# Mutating a nanobody against a Vibrio DNA transformation protein

The target, a Vibrio DNA transformation protein or possibly one domain of it: MFGGFGLFKDKIMFALVHKEHIYFRFDDASQHTFEPEALIRFTYKKSGSITNTQYFTHESFKSNTALVLEHAQNALIRAEQRKQSSRVSFNEQRIKDLPNMTYNMEIMLKKSGVDSVTALKRLGALQSFVRLKKQFPEIGDKAVLSIQGAISGRHSAVLAKSERSKLLRLVKAI

The starting nanobody: QVQLVESGGGLVQPGRSLRLSCAASGYTDSIYFEAWYRQAPGKQRELVASILGFAFPLYADSVKGRFTISRDNGKNTVYLQMNSLKPEDTAVYYCNVNGRSYWGQGTQVTVSS

Here is the predicted structure of the unmutated complex.
């Protein structure tokens, strides 16, 4: 670790120590009350370039042990939450990874209240499309075919003709 | 059930040393924080020394350079080596694990001429 080491609870890193300074990860300003200029970022050099980390220290961490403990406990909570969220995402197939789906379609579906493959399959293609159209009125009716293919694990081009016609009729009747 | 047993206290003259031990058992959470606190009569309990992640010690300003916190990984025991003791170090000393509100009986340290 570039002359430093991590502090762990089991396998979950909650702090970094370098040259006797303790650093905590802060991803946004809501996680601390320090002025941005007072935070010192941990950086290191790799292959001729400087890597900026999201680990920061503060002068008060030298002498205020109660404050350090508070930040360590909160950093551990955040690290546990990140690991649990990553494991849920890793164990669950993403909408963008389904046939006919893209990253943009996943984002649009999430904004429409369809935030998982489980939700997409539970609602079905028609109801998912209704939510999507409500939030994004410009979307074309053929998106319902893309969603049906995604749910059934097929490219939309191989949907049966009768299936395609039925879905397009139902969408137009909305 | 969690049990914290402090030991090693006593009556000593100023300038002498003591070594406190804390045996922790019965907890189900992994340890990431171990600490010594002390409480003098009529005063609030205060943090004296701590070790984060088994590796990063922190000390109150009043004990820096005189006290050393350490641990024995094989015994789940944490120690406080107290050198150059002063009368103002007189207190009941308590260990703590993971910042929990569970406290043992503590061990009395009295520094008196």

The site on the target combined a helical stretch, from Thr65 to Glu80, with strands bearing Phe5, Leu7, Phe8, Lys9, Phe14, Val17 and Ile22. Loops contributed Asp10 and Glu20. The starting nanobody met this largely hydrophobic surface mainly through CDR1 and CDR2.

All structures and binding outcomes here were computed, not measured in a laboratory. Numbering is sequential along each chain and follows no antibody scheme. Each candidate was made from, and compared with, the best design so far, called the incumbent. Residues below belong to the nanobody unless assigned to the target.

## 1. Leu58Tyr

Leu58Tyr, in CDR2, ranked far lower than the starting design. Leucine had rested against target Thr65 and Val68, whereas the tyrosine candidate could not be placed reliably. The larger ring may not have fitted beside the helix.

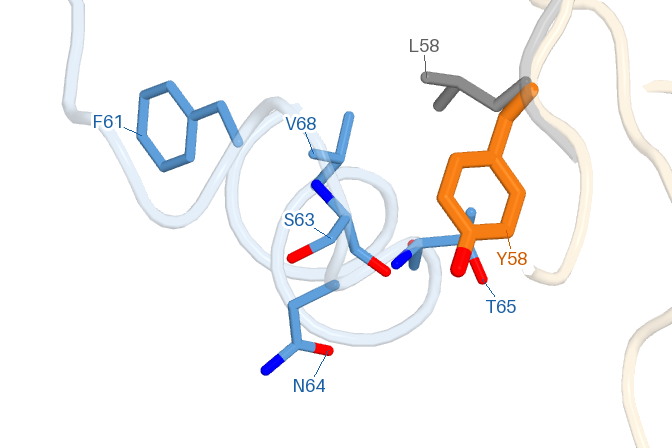
Leu58Tyr overlaid on the earlier pose, with the old side chain gray, the new one orange, and target residues including Thr65 and Val68 blue. The close-ups each come from a single predicted structure, whose polar contacts are dashed; a bond that most other predictions lack is treated as absent in the text.

## 2. Tyr32Phe, Leu58Tyr and Gly99His

With Tyr32Phe in CDR1, Leu58Tyr in CDR2 and Gly99His in CDR3, computed binding went down sharply. Tyr32 had touched target Lys9, Phe14, Gln73 and Leu76, while Gly99 had only grazed that glutamine. No dependable complex emerged. Leu58Tyr might have explained the loss by itself, so the other mutations could not be judged.

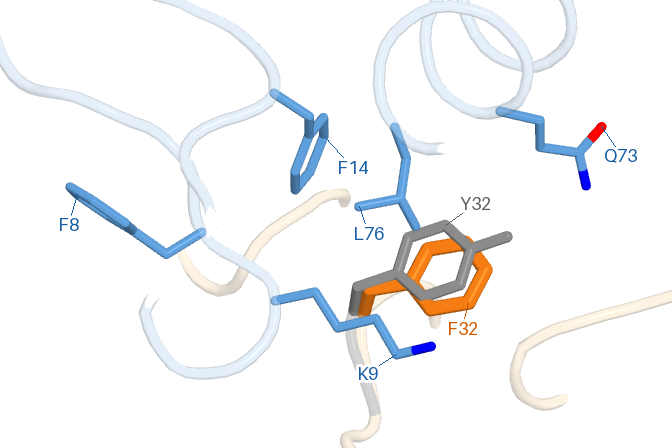
Tyr32Phe overlaid on the earlier pose, near target Lys9, Phe14 and Leu76.

## 3. Phe56Val

The CDR2 candidate Phe56Val was predicted to bind far more weakly. The ring had covered target Leu7, Val17 and Ile22, and without it the nanobody's placement became uncertain. Valine, though hydrophobic, was probably too short to span this patch.

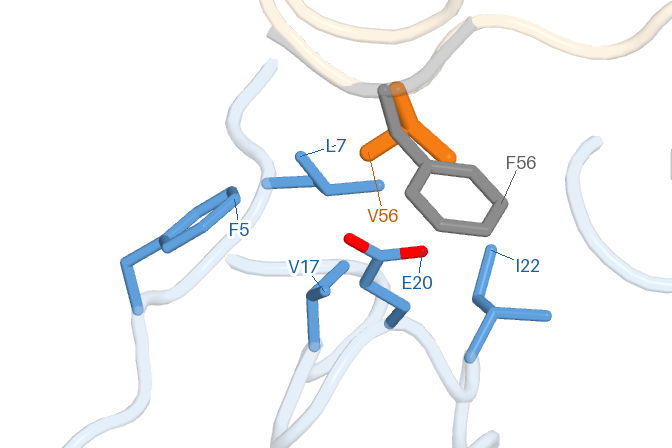
Phe56Val overlaid on the earlier pose, near target Leu7, Val17 and Ile22.

## 4. Leu52Val, Gly53Ile and Ala55His

Together, Leu52Val, Gly53Ile and Ala55His in CDR2 came out far behind in the prediction. Leu52 had met target Ala72, Ala55 had met target Phe5, and Gly53 had skimmed target Leu7, Phe8 and Phe14. Replacing glycine may have crowded the strands, but with simultaneous changes and no trustworthy pose, the cause stayed open.

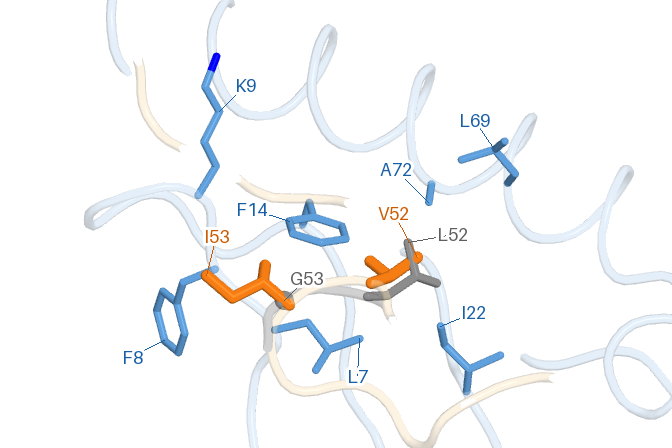
Leu52Val and Gly53Ile overlaid on the earlier pose, near target Leu7, Phe14 and Ala72.

## 5. Phe33Ile

Phe33Ile, in CDR1, ranked higher and became the incumbent. Phenylalanine had leaned on target Leu69, while isoleucine lay farther along the target helix, against Ala72, Gln73 and Leu76. A compact, branched side chain seemed to nest better between those turns. Nearby, Tyr32 took over from Ser30 in hydrogen bonding to target Asp10.

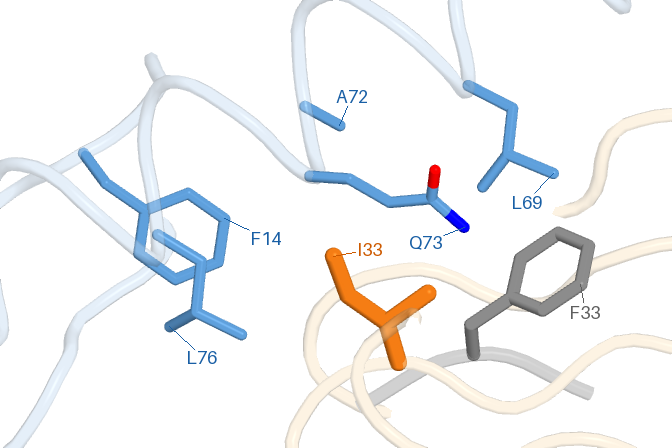
Phe33Ile beside target Leu69, Ala72, Gln73 and Leu76.

## 6. Leu58Asn

Computed binding fell steeply with Leu58Asn in CDR2. The incumbent's leucine touched target Thr65, Val68 and Leu69, but asparagine kept only the threonine. A polar amide was presumably a poor partner for the hydrocarbon side chains there.

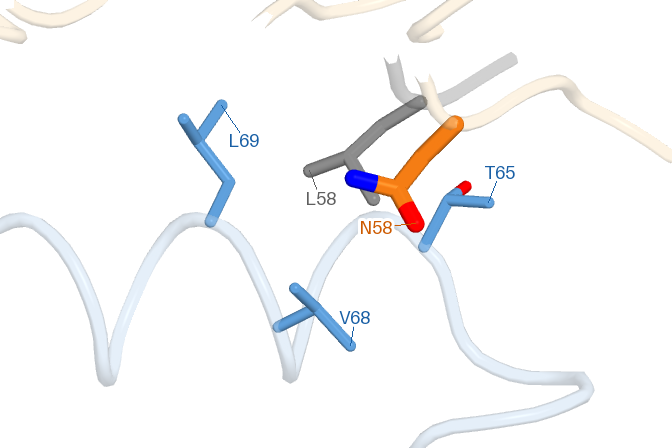
Leu58Asn beside target Thr65, Val68 and Leu69.

## 7. Leu52Phe

Leu52Phe, in CDR2, ranked far below the incumbent. Leucine had sat against target Ala72, and the mutant found no convincing pose. The space between helix and strands may have been too tight for a rigid ring.

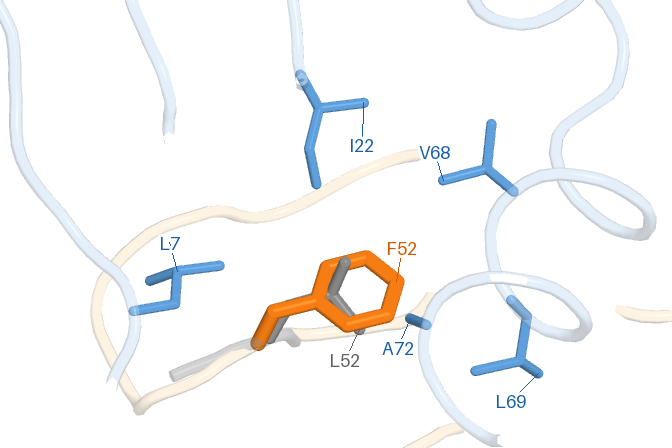
Leu52Phe among target Leu7, Ile22, Leu69 and Ala72.

## 8. Tyr32Ile

The CDR1 candidate Tyr32Ile was predicted to bind more tightly, and the mutation was carried forward with Phe33Ile. Tyrosine had touched target Phe8, Lys9 and Leu76 and hydrogen bonded to target Asp10. Isoleucine settled on target Phe14 instead, and Leu52 switched from target Ala72 to target Leu7.

A better hydrophobic fit was plausible, but the contacts did not clearly explain the gain: a hydrogen bond vanished, and Asp29 came near the equally negative target Asp10.

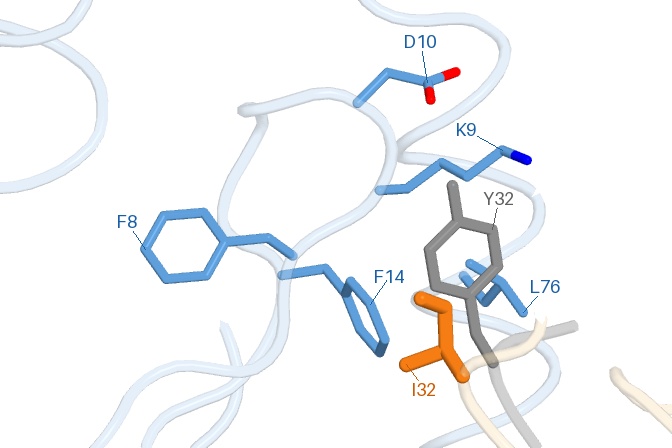
Tyr32Ile with target Phe8, Lys9, Asp10 and Phe14.

## 9. Ala55Phe

Ala55Phe, in CDR2, left computed binding about level, so the incumbent stayed. Alanine had reached only target Phe5, while the ring extended to target Leu7 and Val17 as well. Broader contact did not by itself earn a higher rank.

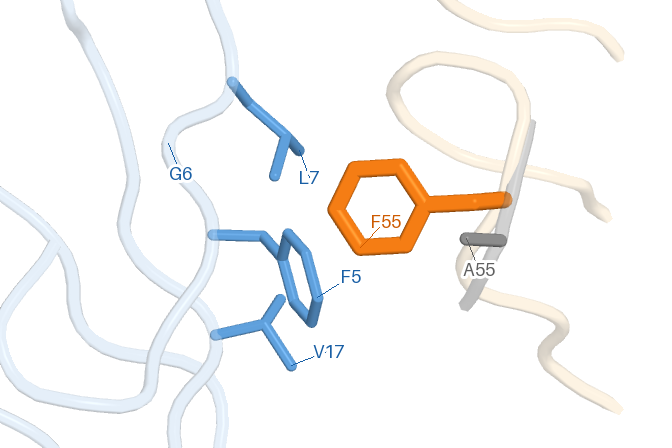
Ala55Phe beside target Phe5, Leu7 and Val17.

## 10. Ser50Trp

The prediction put Ser50Trp, in CDR2, far behind. Serine had touched target Leu69. Tryptophan spread over target Thr65, Val68, Leu69 and Ala72 and hydrogen bonded to the threonine's backbone. However, Leu58 lost its hold on target Leu69, suggesting that the bulky ring disturbed its neighbour's packing.

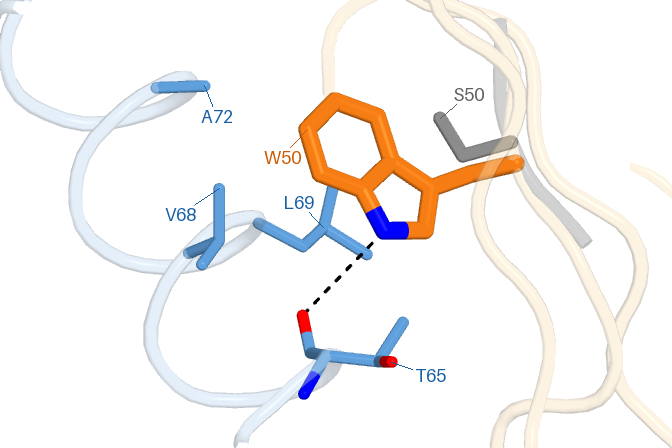
Ser50Trp with target Thr65, Val68, Leu69 and Ala72.

## 11. Ile32Phe

With Ile32Phe in CDR1, the nanobody was predicted to bind much more weakly. The side chain left target Phe14 for target Phe8, Lys9 and Leu76, and Leu52 returned to target Ala72. This resembled the earlier tyrosine arrangement without its hydrogen bond, which perhaps explained the size of the drop.

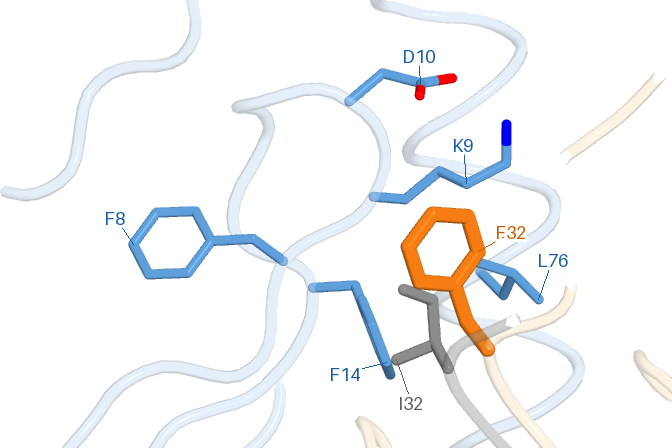
Ile32Phe among target Phe8, Lys9, Phe14 and Leu76.

## 12. Phe54Gly, Ala55Phe and Arg100Lys

Phe54Gly and Ala55Phe in CDR2, with Arg100Lys in CDR3, came out ahead in the prediction, and all were kept. Position 54 had no lasting target contact before or after. Phe55 again covered target Phe5, Leu7 and Val17, and lysine preserved arginine's salt bridge to target Glu80.

Since Ala55Phe alone had made little difference, the gain apparently needed at least one of the other mutations. Glycine might have relaxed the loop, but no candidate isolated that effect.

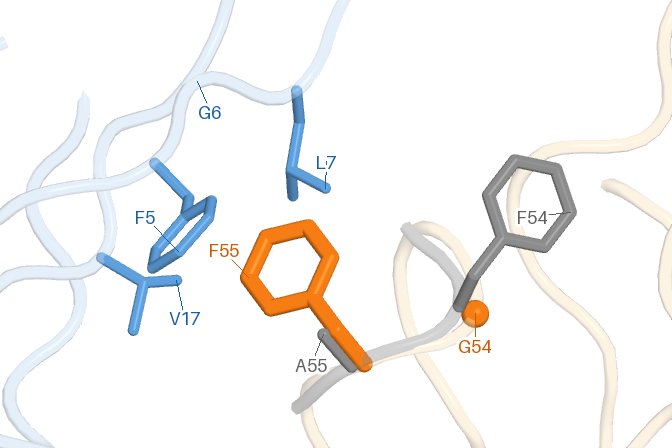
Ala55Phe and Phe54Gly, shown with target Phe5, Leu7 and Val17.

## 13. Phe56Ala

Phe56Ala, in CDR2, ranked lower than the new incumbent. The ring had lain against target Val17, Glu20 and Ile22, whereas alanine made no consistent contact, and Phe55 lost target Phe5. As with valine, a small side chain seemed unable to cover the strands.

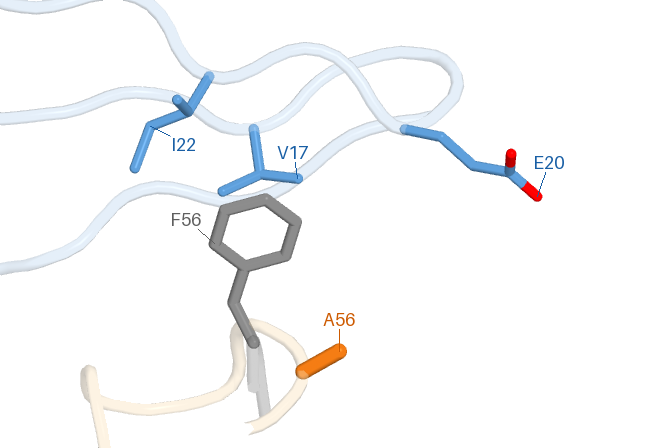
Phe56Ala near target Val17, Glu20 and Ile22.

## 14. Ile32Tyr

Computed binding went down when Ile32Tyr restored the original CDR1 residue. Tyrosine regained its hydrogen bond to target Asp10 but gave up target Phe14, and Ser30 lost a hydrogen bond to target Lys9. Again, a ring appeared to suit this position less well than isoleucine.

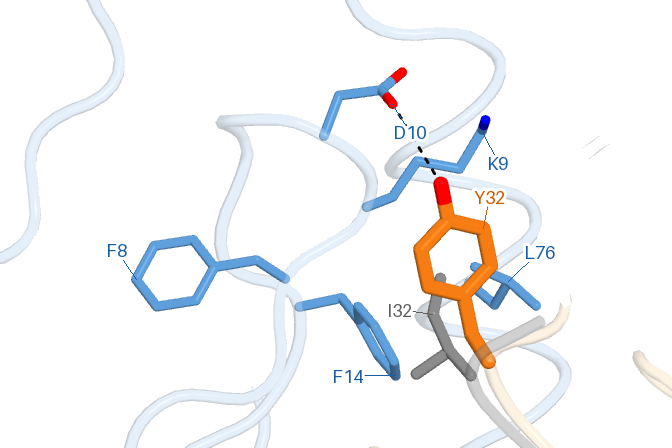
Ile32Tyr with target Lys9, Asp10, Phe14 and Leu76.

## 15. Ile32Tyr, Phe56Tyr and Gly99Leu

A candidate combining Ile32Tyr in CDR1, Phe56Tyr in CDR2 and Gly99Leu in CDR3 was predicted to bind more weakly. Tyr32 kept target Phe14 this time, Tyr56 added a hydrogen bond to the backbone of target Glu20, and Leu99 reached target Leu69 and Gln73. Meanwhile, Ile33 traded target Ala72 for target Leu69. Ile32Tyr could have accounted for the decline, leaving the other mutations' effects unresolved.

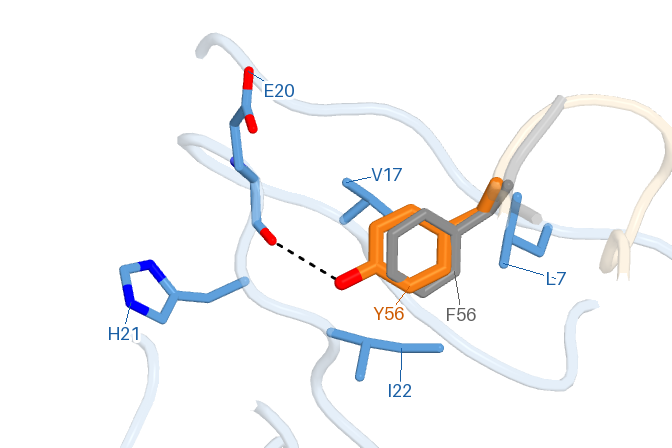
Phe56Tyr beside target Leu7, Val17, Glu20 and Ile22.

## What the predictions favored

Candidate 12 was the best overall and ranked far higher than the start. It carried Tyr32Ile, Phe33Ile, Phe54Gly, Ala55Phe and Arg100Lys.

Its sequence: QVQLVESGGGLVQPGRSLRLSCAASGYTDSIIIEAWYRQAPGKQRELVASILGGFFPLYADSVKGRFTISRDNGKNTVYLQMNSLKPEDTAVYYCNVNGKSYWGQGTQVTVSS

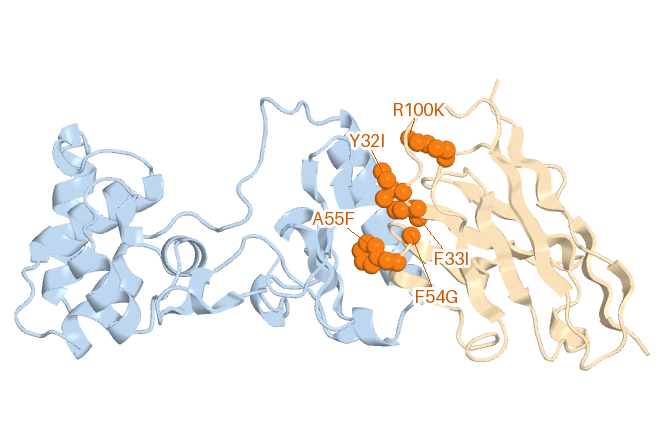
The final complex, with the target pale blue, the nanobody pale orange and the mutated side chains as orange spheres.

Along the target helix, the predictions favored medium-sized aliphatic side chains: Ile33 against target Ala72, Gln73 and Leu76, and Leu58 against target Thr65, Val68 and Leu69. Framework Leu47 and the small Ser50 completed that face.

Over the strands, they favored Ile32 on target Lys9 and Phe14, Leu52 on target Leu7, and an aromatic ring at position 56 on target Val17 and Ile22. Phe55 extended this cover but came out ahead only alongside Gly54 and Lys100. Salt bridges from Asp29 to target Lys9 and from Lys100 to target Glu80 accompanied the packing, though their worth was not tested separately.

The changes to avoid, according to the predictions, were rings at positions 32, 33, 50, 52 and 58, a polar amide at 58, and a small side chain at 56. This surface seemed to reward a matching hydrophobic shape more than extra bulk or an added hydrogen bond.